Student: The target is a TetR family transcriptional regulator C-terminal domain-containing protein from Actinomycetes.

Target sequence: MANLADFDSRPGQVRDALSRQHRDWLALIESELRHAVDAGEIAELDTGLVAFQIDAVLAAANTALRLGDEDAVDKVRRVVDGFLAPPR

Starting nanobody, numbered sequentially along the chain: EVQLLESGGGLVQAGDSLRLSCAASGRTVLINVTGWFRQAPGKEREFVAAINLRSGSTYYADSVKGRFTISRDNAKNTVYLQMNSLKPEDTAIYYCAAAIGPNDDGVPDLRVYLYWGQGTQVTVSS

Predicted structure:
Amino acid sequence: MANLADFDSRPGQVRDALSRQHRDWLALIESELRHAVDAGEIAELDTGLVAFQIDAVLAAANTALRLGDEDAVDKVRRVVDGFLAPPR
Amino acid sequence: EVQLLESGGGLVQAGDSLRLSCAASGRTVLINVTGWFRQAPGKEREFVAAINLRSGSTYYADSVKGRFTISRDNAKNTVYLQMNSLKPEDTAIYYCAAAIGPNDDGVPDLRVYLYWGQGTQVTVSS
Repeated sequence: MANLADFDSRPGQVRDALSRQHRDWLALIESELRHAVDAGEIAELDTGLVAFQIDAVLAAANTALRLGDEDAVDKVRRVVDGFLAPPR
Repeated sequence: EVQLLESGGGLVQAGDSLRLSCAASGRTVLINVTGWFRQAPGKEREFVAAINLRSGSTYYADSVKGRFTISRDNAKNTVYLQMNSLKPEDTAIYYCAAAIGPNDDGVPDLRVYLYWGQGTQVTVSS
């Protein structure tokens, strides 16, 4: 007997789930930034923009590391630290 | 800026146990994963263990599975590495490292670790 449940998982459905997972990740970063701003741990910032920037910089770091550029990690750390500057 | 401070290293005999601590301070807002790495003289730094601070999921290198246990105390911003049944080949400088959020699904040794401690020496004599 063929198991029709085996056909529920199509490439488009997998891609849609991964897209939701990435949006959830960005929302998590944004929420963590909001909490930190509200707690006075970091300066006020555009949480949506900075969440996007952090995600993009981490993706670039992963690419650089896979290509053997270990110096990139220090640059990425400095960029991220700059986004997370303390209140004045 | 995040500061990581390792402690608990020392000289022990084969078969002994040690517990390493990694205390985090500063702007830890996005730290999602804390890991332990080690570097023996003349060798490359290698992954030992990691813990996801949100989920509690743990990951271990094959060489330490069953002997080492990573754990966390979120209230103290501290991660622990319990090292049992130590062997001379475990001799190394042990580094604590912290990463911001998941980049790769479920594989912490592929994460970008942005923050590193100064290291603590573990020496296991035969």

Tutor: The structures and binding effects here may be plausible, but they are all computed rather than measured.

Student: For the first round, is G101I in the nanobody a good idea or a bad idea for binding?

Tutor: A bad idea; predicted binding drops sharply. The binder's Gly101, in CDR3, only grazes the target's Trp25, and the variant cannot be placed reliably. With its present neighbours, the loop may struggle to fit a branched side chain there. The starting design remains the baseline.

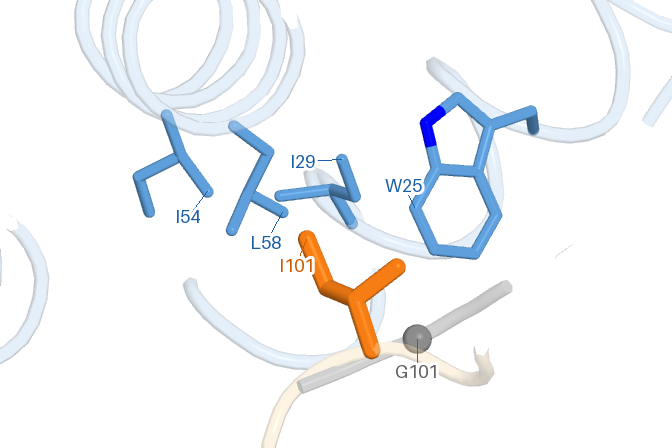
G101I near the target's Trp25, Ile29, Ile54 and Leu58, with the old side chain gray, the new one orange and target residues blue. Throughout, dashed lines are the polar contacts of just the one model drawn; the discussion ignores those that don't recur across predictions.

Student: How does Y113L look for binding?

Tutor: Poor; modelled binding deteriorates. Tyr113 in CDR3 hardly reaches the target's Val73, yet with leucine the binding mode becomes uncertain. The ring may matter more for shaping the loop than for touching the target.

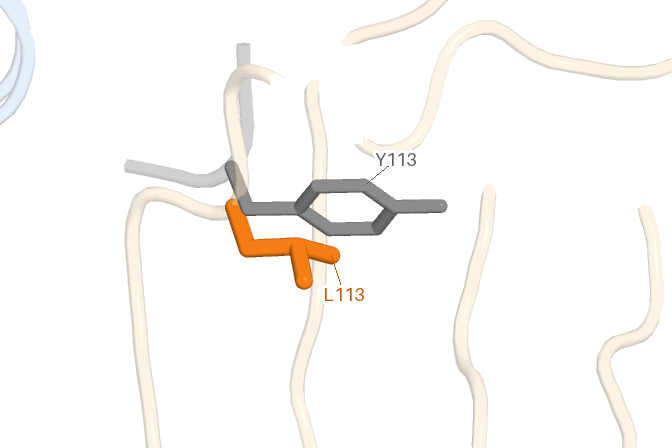
Y113L, with no target residue close enough to draw.

Student: How is the thermodynamic favourability of binding affected by L30G+R54L?

Tutor: It is predicted to go down, and no dependable complex emerges. Leu30 in CDR1 rests against the target's Glu32, Leu33 and Leu84, while Arg54 in CDR2 lies on target Leu28 and forms a salt bridge with Glu32. Glycine removes a hydrophobic side chain and leucine removes a charge, so either could be responsible.

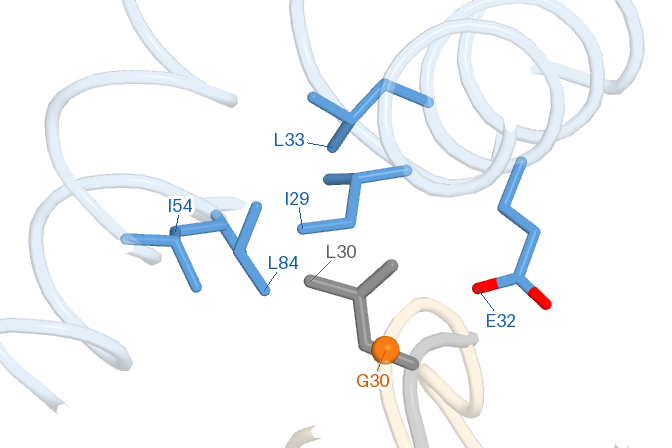
L30G beside the target's Ile29, Glu32, Leu33, Ile54 and Leu84.

Student: Does Y113G represent an improvement in binding?

Tutor: No, a large predicted regression, with no trustworthy placement. Losing a faint contact with target Val73 hardly explains it. Since glycine fares worse than leucine, I infer that bulk here helps hold CDR3 in shape.

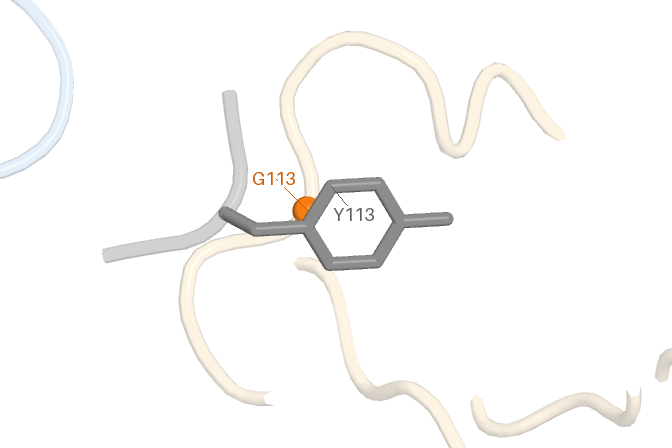
Y113G, with no target residue within drawing range.

Student: Is L114F worth synthesizing if my goal is tighter binding?

Tutor: No, it is expected to bind much worse. Leu114 in CDR3 nestles against Val76, Arg77 and Val80 on a target helix, and the phenylalanine variant finds no convincing position. Both side chains are hydrophobic, so the trouble is probably the size or shape of the ring.

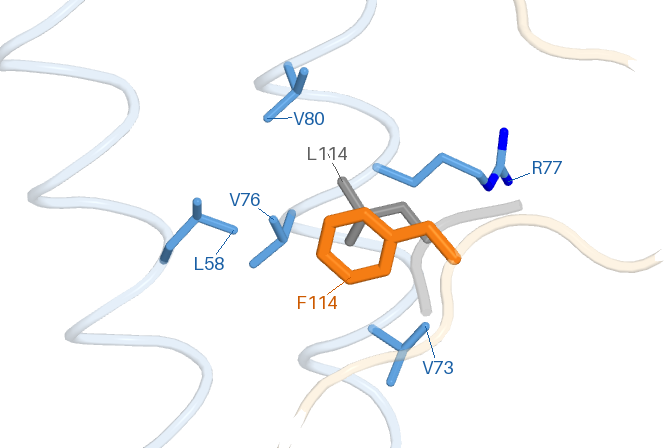
L114F among the target's Leu58, Val73, Val76, Arg77 and Val80.

Student: What about R27W+L30M: good idea or bad?

Tutor: Bad; computed binding drops. In CDR1, Arg27 leans on Pro86 in a target loop, and Leu30 meets the target's Glu32, Leu33 and Leu84. Tryptophan is bulkier than arginine and methionine more flexible than leucine, but the variant's placement is too uncertain to show whether either matters.

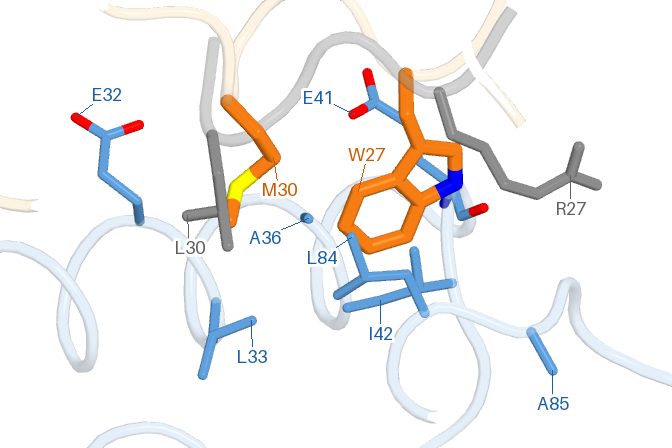
R27W+L30M laid onto the earlier design's pose, near the target's Glu32, Leu33, Ile42 and Leu84.

Student: How does L110P look?

Tutor: Poor; predicted binding weakens, and the model settles on no clear arrangement. Leu110 in CDR3 just brushes the target's Asn62. Proline restricts the backbone and lacks an amide hydrogen, so it may distort the loop.

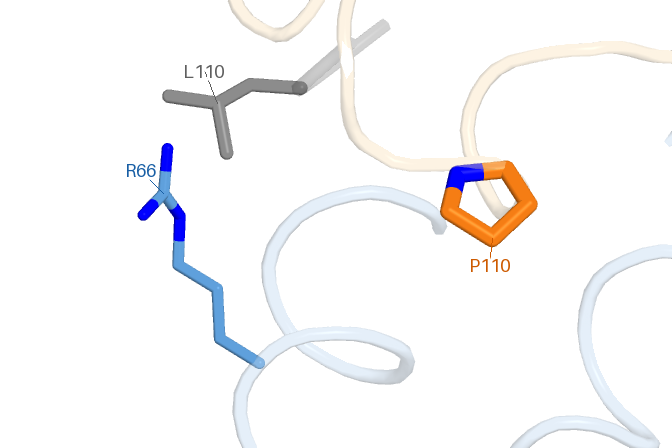
L110P laid onto the earlier design's pose, near the target's Arg66.

Student: What does P102K+G106E do to the favourability of binding?

Tutor: It goes up in the prediction. Both positions are in CDR3. Pro102 lies against the target's Trp25, and Lys102 keeps that contact while adding a salt bridge to target Asp55. Lysine suits such a spot, with a hydrocarbon stem for the ring and a charged tip for the acid. Neither Gly106 nor Glu106 touches the target steadily, and the binder's Leu30 gains contact with target Ile54. The salt bridge is a tempting explanation, but the substitutions come together, so neither can claim the gain. Both enter the new baseline.

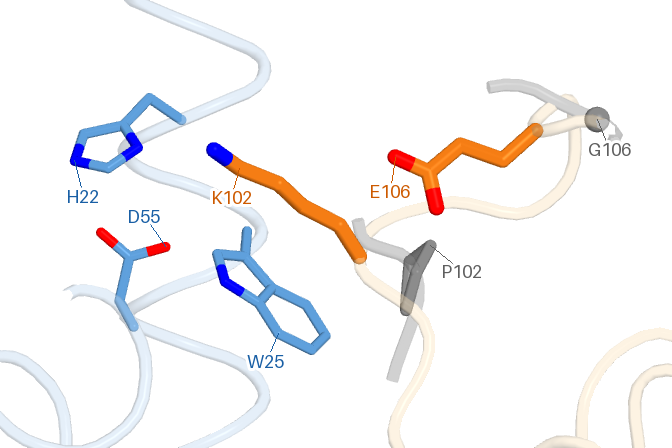
P102K+G106E, with the target's His22, Trp25 and Asp55.

Student: Is K102W+L114R an improvement on that baseline?

Tutor: No, a predicted regression, and the nanobody sits differently. Trp102 gives up the target's Trp25 and Asp55 for its Leu58, Ala59 and Asn62, making a backbone hydrogen bond to Asn62. Arg114 touches target Val73, where leucine met Val76 and Arg77. The new contacts apparently fail to repay the old ones, though I cannot divide the blame.

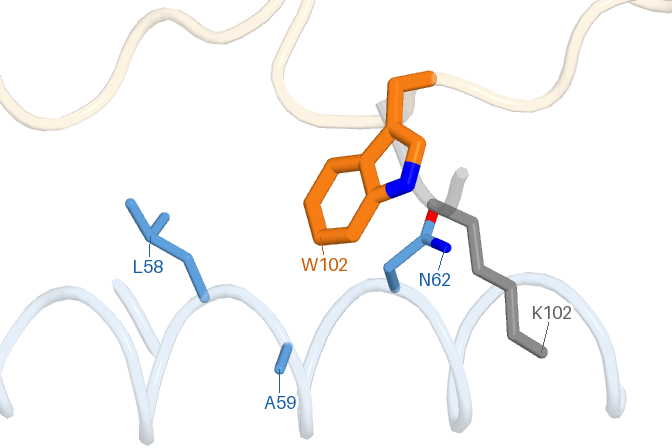
K102W by the target's Leu58, Ala59 and Asn62, with the old binder laid onto the new pose.

Student: Would R27Y+L114D be worth making for tighter binding?

Tutor: No, it is expected to bind far worse, and the model cannot place it with confidence. The baseline's Arg27 touches target Pro86 and hydrogen-bonds to the backbone of target Leu84, a bond tyrosine may not reproduce. Aspartate puts a short, charged group where Leu114 covers the target's Val76 and Arg77. Either change could be costly.

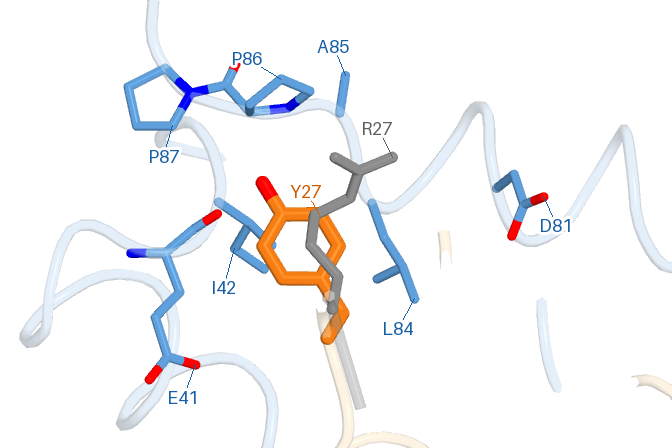
R27Y laid onto the earlier design's pose, near the target's Ile42, Asp81, Leu84 and Pro86.

Student: Y113I: good idea or bad?

Tutor: Bad; predicted affinity falls. Isoleucine skims target Val73 just as tyrosine does, but the binder's Leu30 loses target Glu32, and its Arg111 comes near target Arg66, a like charge. These indirect shifts fit a structural role for Tyr113 that leucine, glycine and isoleucine all fail to fill.

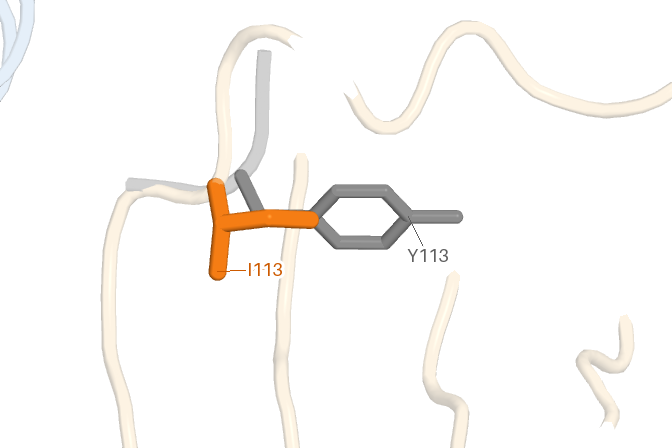
Y113I, with no target residue near enough to show.

Student: How does V112Y look for binding?

Tutor: Very poor; modelled binding deteriorates greatly. Val112 in CDR3 fits among the target's Ala61, Asn62, Leu65 and Val73. Tyrosine keeps Asn62 and Leu65 and adds a hydrogen bond to Asn62, while the binder's Arg111 also reaches Leu65. But Ala61 and Val73 are lost, which suggests the ring is too large to sit where valine does.

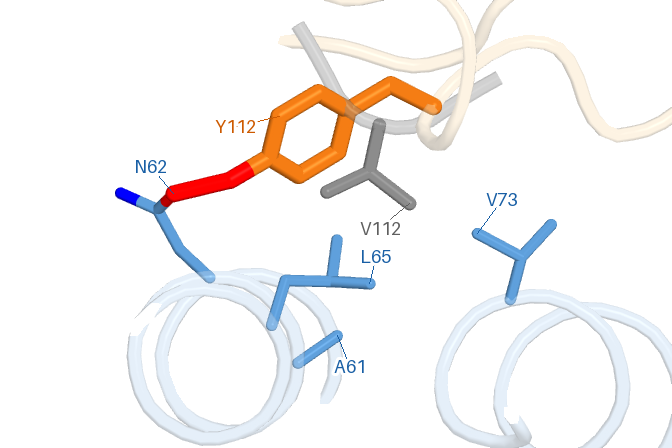
V112Y among the target's Ala61, Asn62, Leu65 and Val73.

Student: How does L114F affect the favourability of binding on the current baseline?

Tutor: It goes down steeply in the prediction, as before. This time the binder's Phe114 can be placed, keeping leucine's contacts with target Val76 and Arg77 and adding target Leu58. The contacts alone don't explain the loss, but both results point to a site better shaped for leucine.

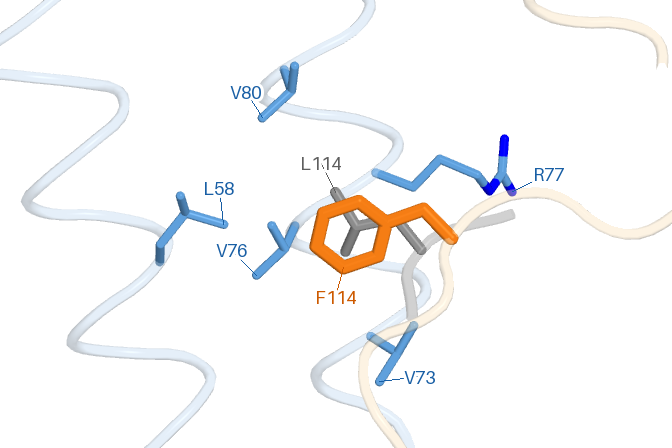
L114F with the target's Leu58, Val73, Val76, Arg77 and Val80.

Student: Does V29R+L30F improve binding?

Tutor: No, it is a large computed regression. In CDR1, Arg29 keeps valine's contacts with the target's Glu32 and Ala36, adds His35 and forms salt bridges with Glu32 and Glu41, but leaves Leu84. Phe30 keeps the target's Glu32, Leu33 and Leu84 and gains Ala36, but loses Ile29 and Ile54. Exposed salt bridges may be poor payment for that hydrophobic contact, although neither substitution is tested alone.

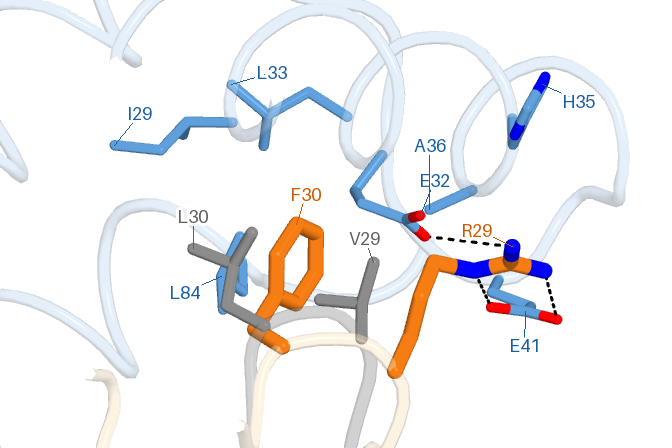
V29R+L30F near the target's Ile29, Glu32, Leu33, His35, Ala36, Glu41 and Leu84.

Student: Is I100L worth synthesizing?

Tutor: No, it is predicted to bind worse. At this CDR3 position, both isoleucine and leucine contact the target's Trp25 and Leu58, so the contacts offer no explanation. Isoleucine branches closer to the backbone, which may give a better fit or a steadier loop.

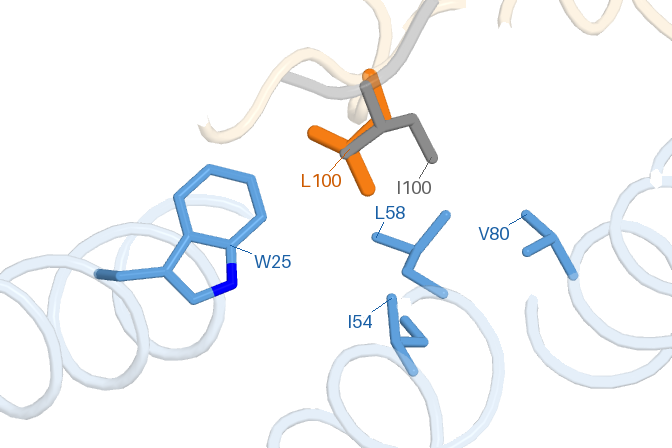
I100L beside the target's Trp25, Ile54, Leu58 and Val80.

Student: And L30V+I100F, good idea or bad?

Tutor: Bad; predicted binding drops a long way, with no reliable docked arrangement. Valine shortens the side chain with which Leu30 reaches the target's Ile29, Glu32, Leu33, Ile54 and Leu84. Phenylalanine enlarges the one Ile100 sets against target Trp25 and Leu58. A gap, crowding or both could be at work.

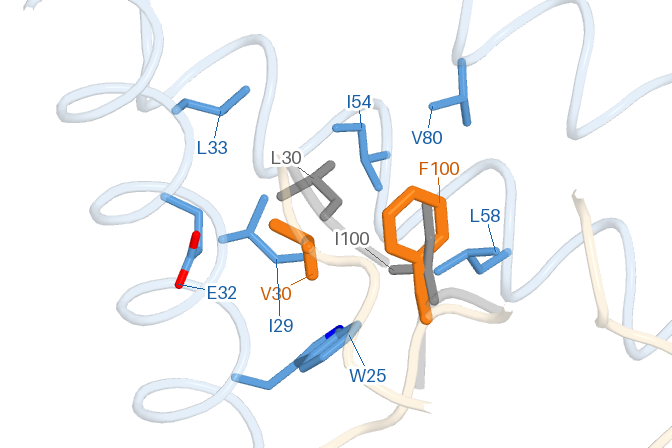
L30V+I100F among the target's Trp25, Ile29, Leu33, Ile54, Leu58 and Val80.

Student: How does G101I look on the current baseline?

Tutor: Promising: predicted binding improves, and it joins the baseline. Like glycine, Ile101 only grazes the target's Trp25, so the effect seems indirect. The binder's Arg27 gains side-chain contact with target Leu84, Ile100 reaches target Val80, and Glu106 hydrogen-bonds to target Asn62. Meanwhile Leu30 loses target Glu32, and Val112 loses target Ala61 and Asn62.

The same substitution fares far worse in the starting design, which differs only by P102K+G106E. Perhaps replacing the neighbouring proline lets the loop accommodate isoleucine, though Glu106 could also contribute.

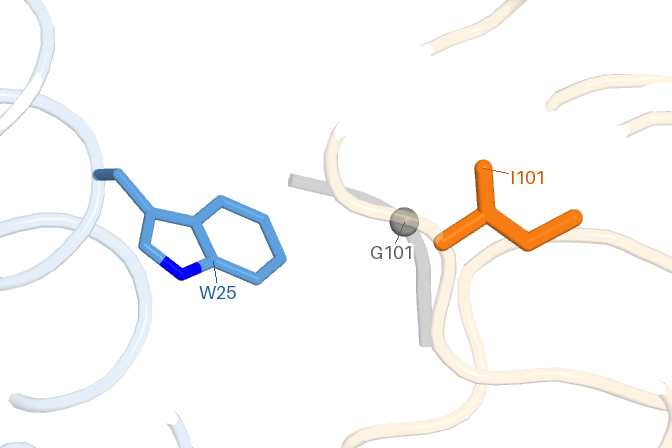
G101I next to the target's Trp25.

Student: Which design comes out best overall?

Tutor: The one carrying G101I+P102K+G106E. It is predicted to bind far better than the start, with moderate confidence in the modelled interface.

Its sequence is: EVQLLESGGGLVQAGDSLRLSCAASGRTVLINVTGWFRQAPGKEREFVAAINLRSGSTYYADSVKGRFTISRDNAKNTVYLQMNSLKPEDTAIYYCAAAIIKNDDEVPDLRVYLYWGQGTQVTVSS

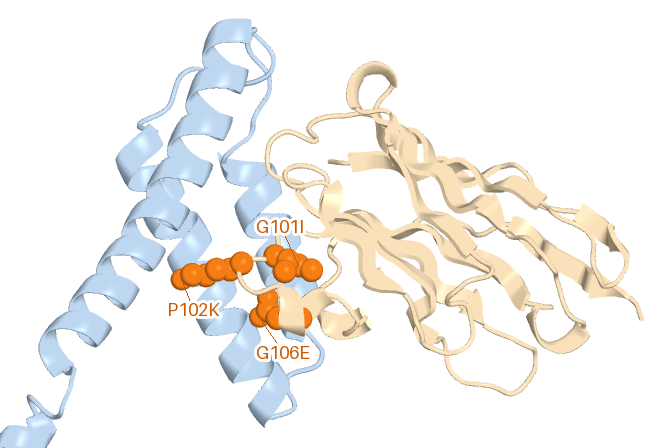
The whole final complex, with the target pale blue, the binder pale orange and the side chains that differ from the start as orange spheres.

Student: So what does this target want from a binder?

Tutor: The predictions favor moderately sized aliphatic side chains against its helices. The binder's Val29 and Leu30 cover the patch around target Leu33, Ala36, Ile54 and Leu84. Ile100 meets target Trp25, Leu58 and Val80, and Leu114 meets target Val73 and Val76.

Around these, the best design has matched polar partners: Lys102 for target Asp55, Arg54 for target Glu32, Tyr115 for target Asp81, Glu106 for target Asn62, and Arg27 for the backbone of target Leu84. None of these pairings is tested in isolation.

The predictions also favor residues that seem to shape CDR3: tyrosine at 113, and isoleucine at 101 once Lys102 and Glu106 are present. They argue against aromatic rings at 112 and 114, proline at 110 and even leucine at 100. Every variant that replaces Leu30 or puts a charge at 114 also loses ground, though always alongside another substitution. An added hydrogen bond or salt bridge is not expected to help if it costs the close hydrophobic fit.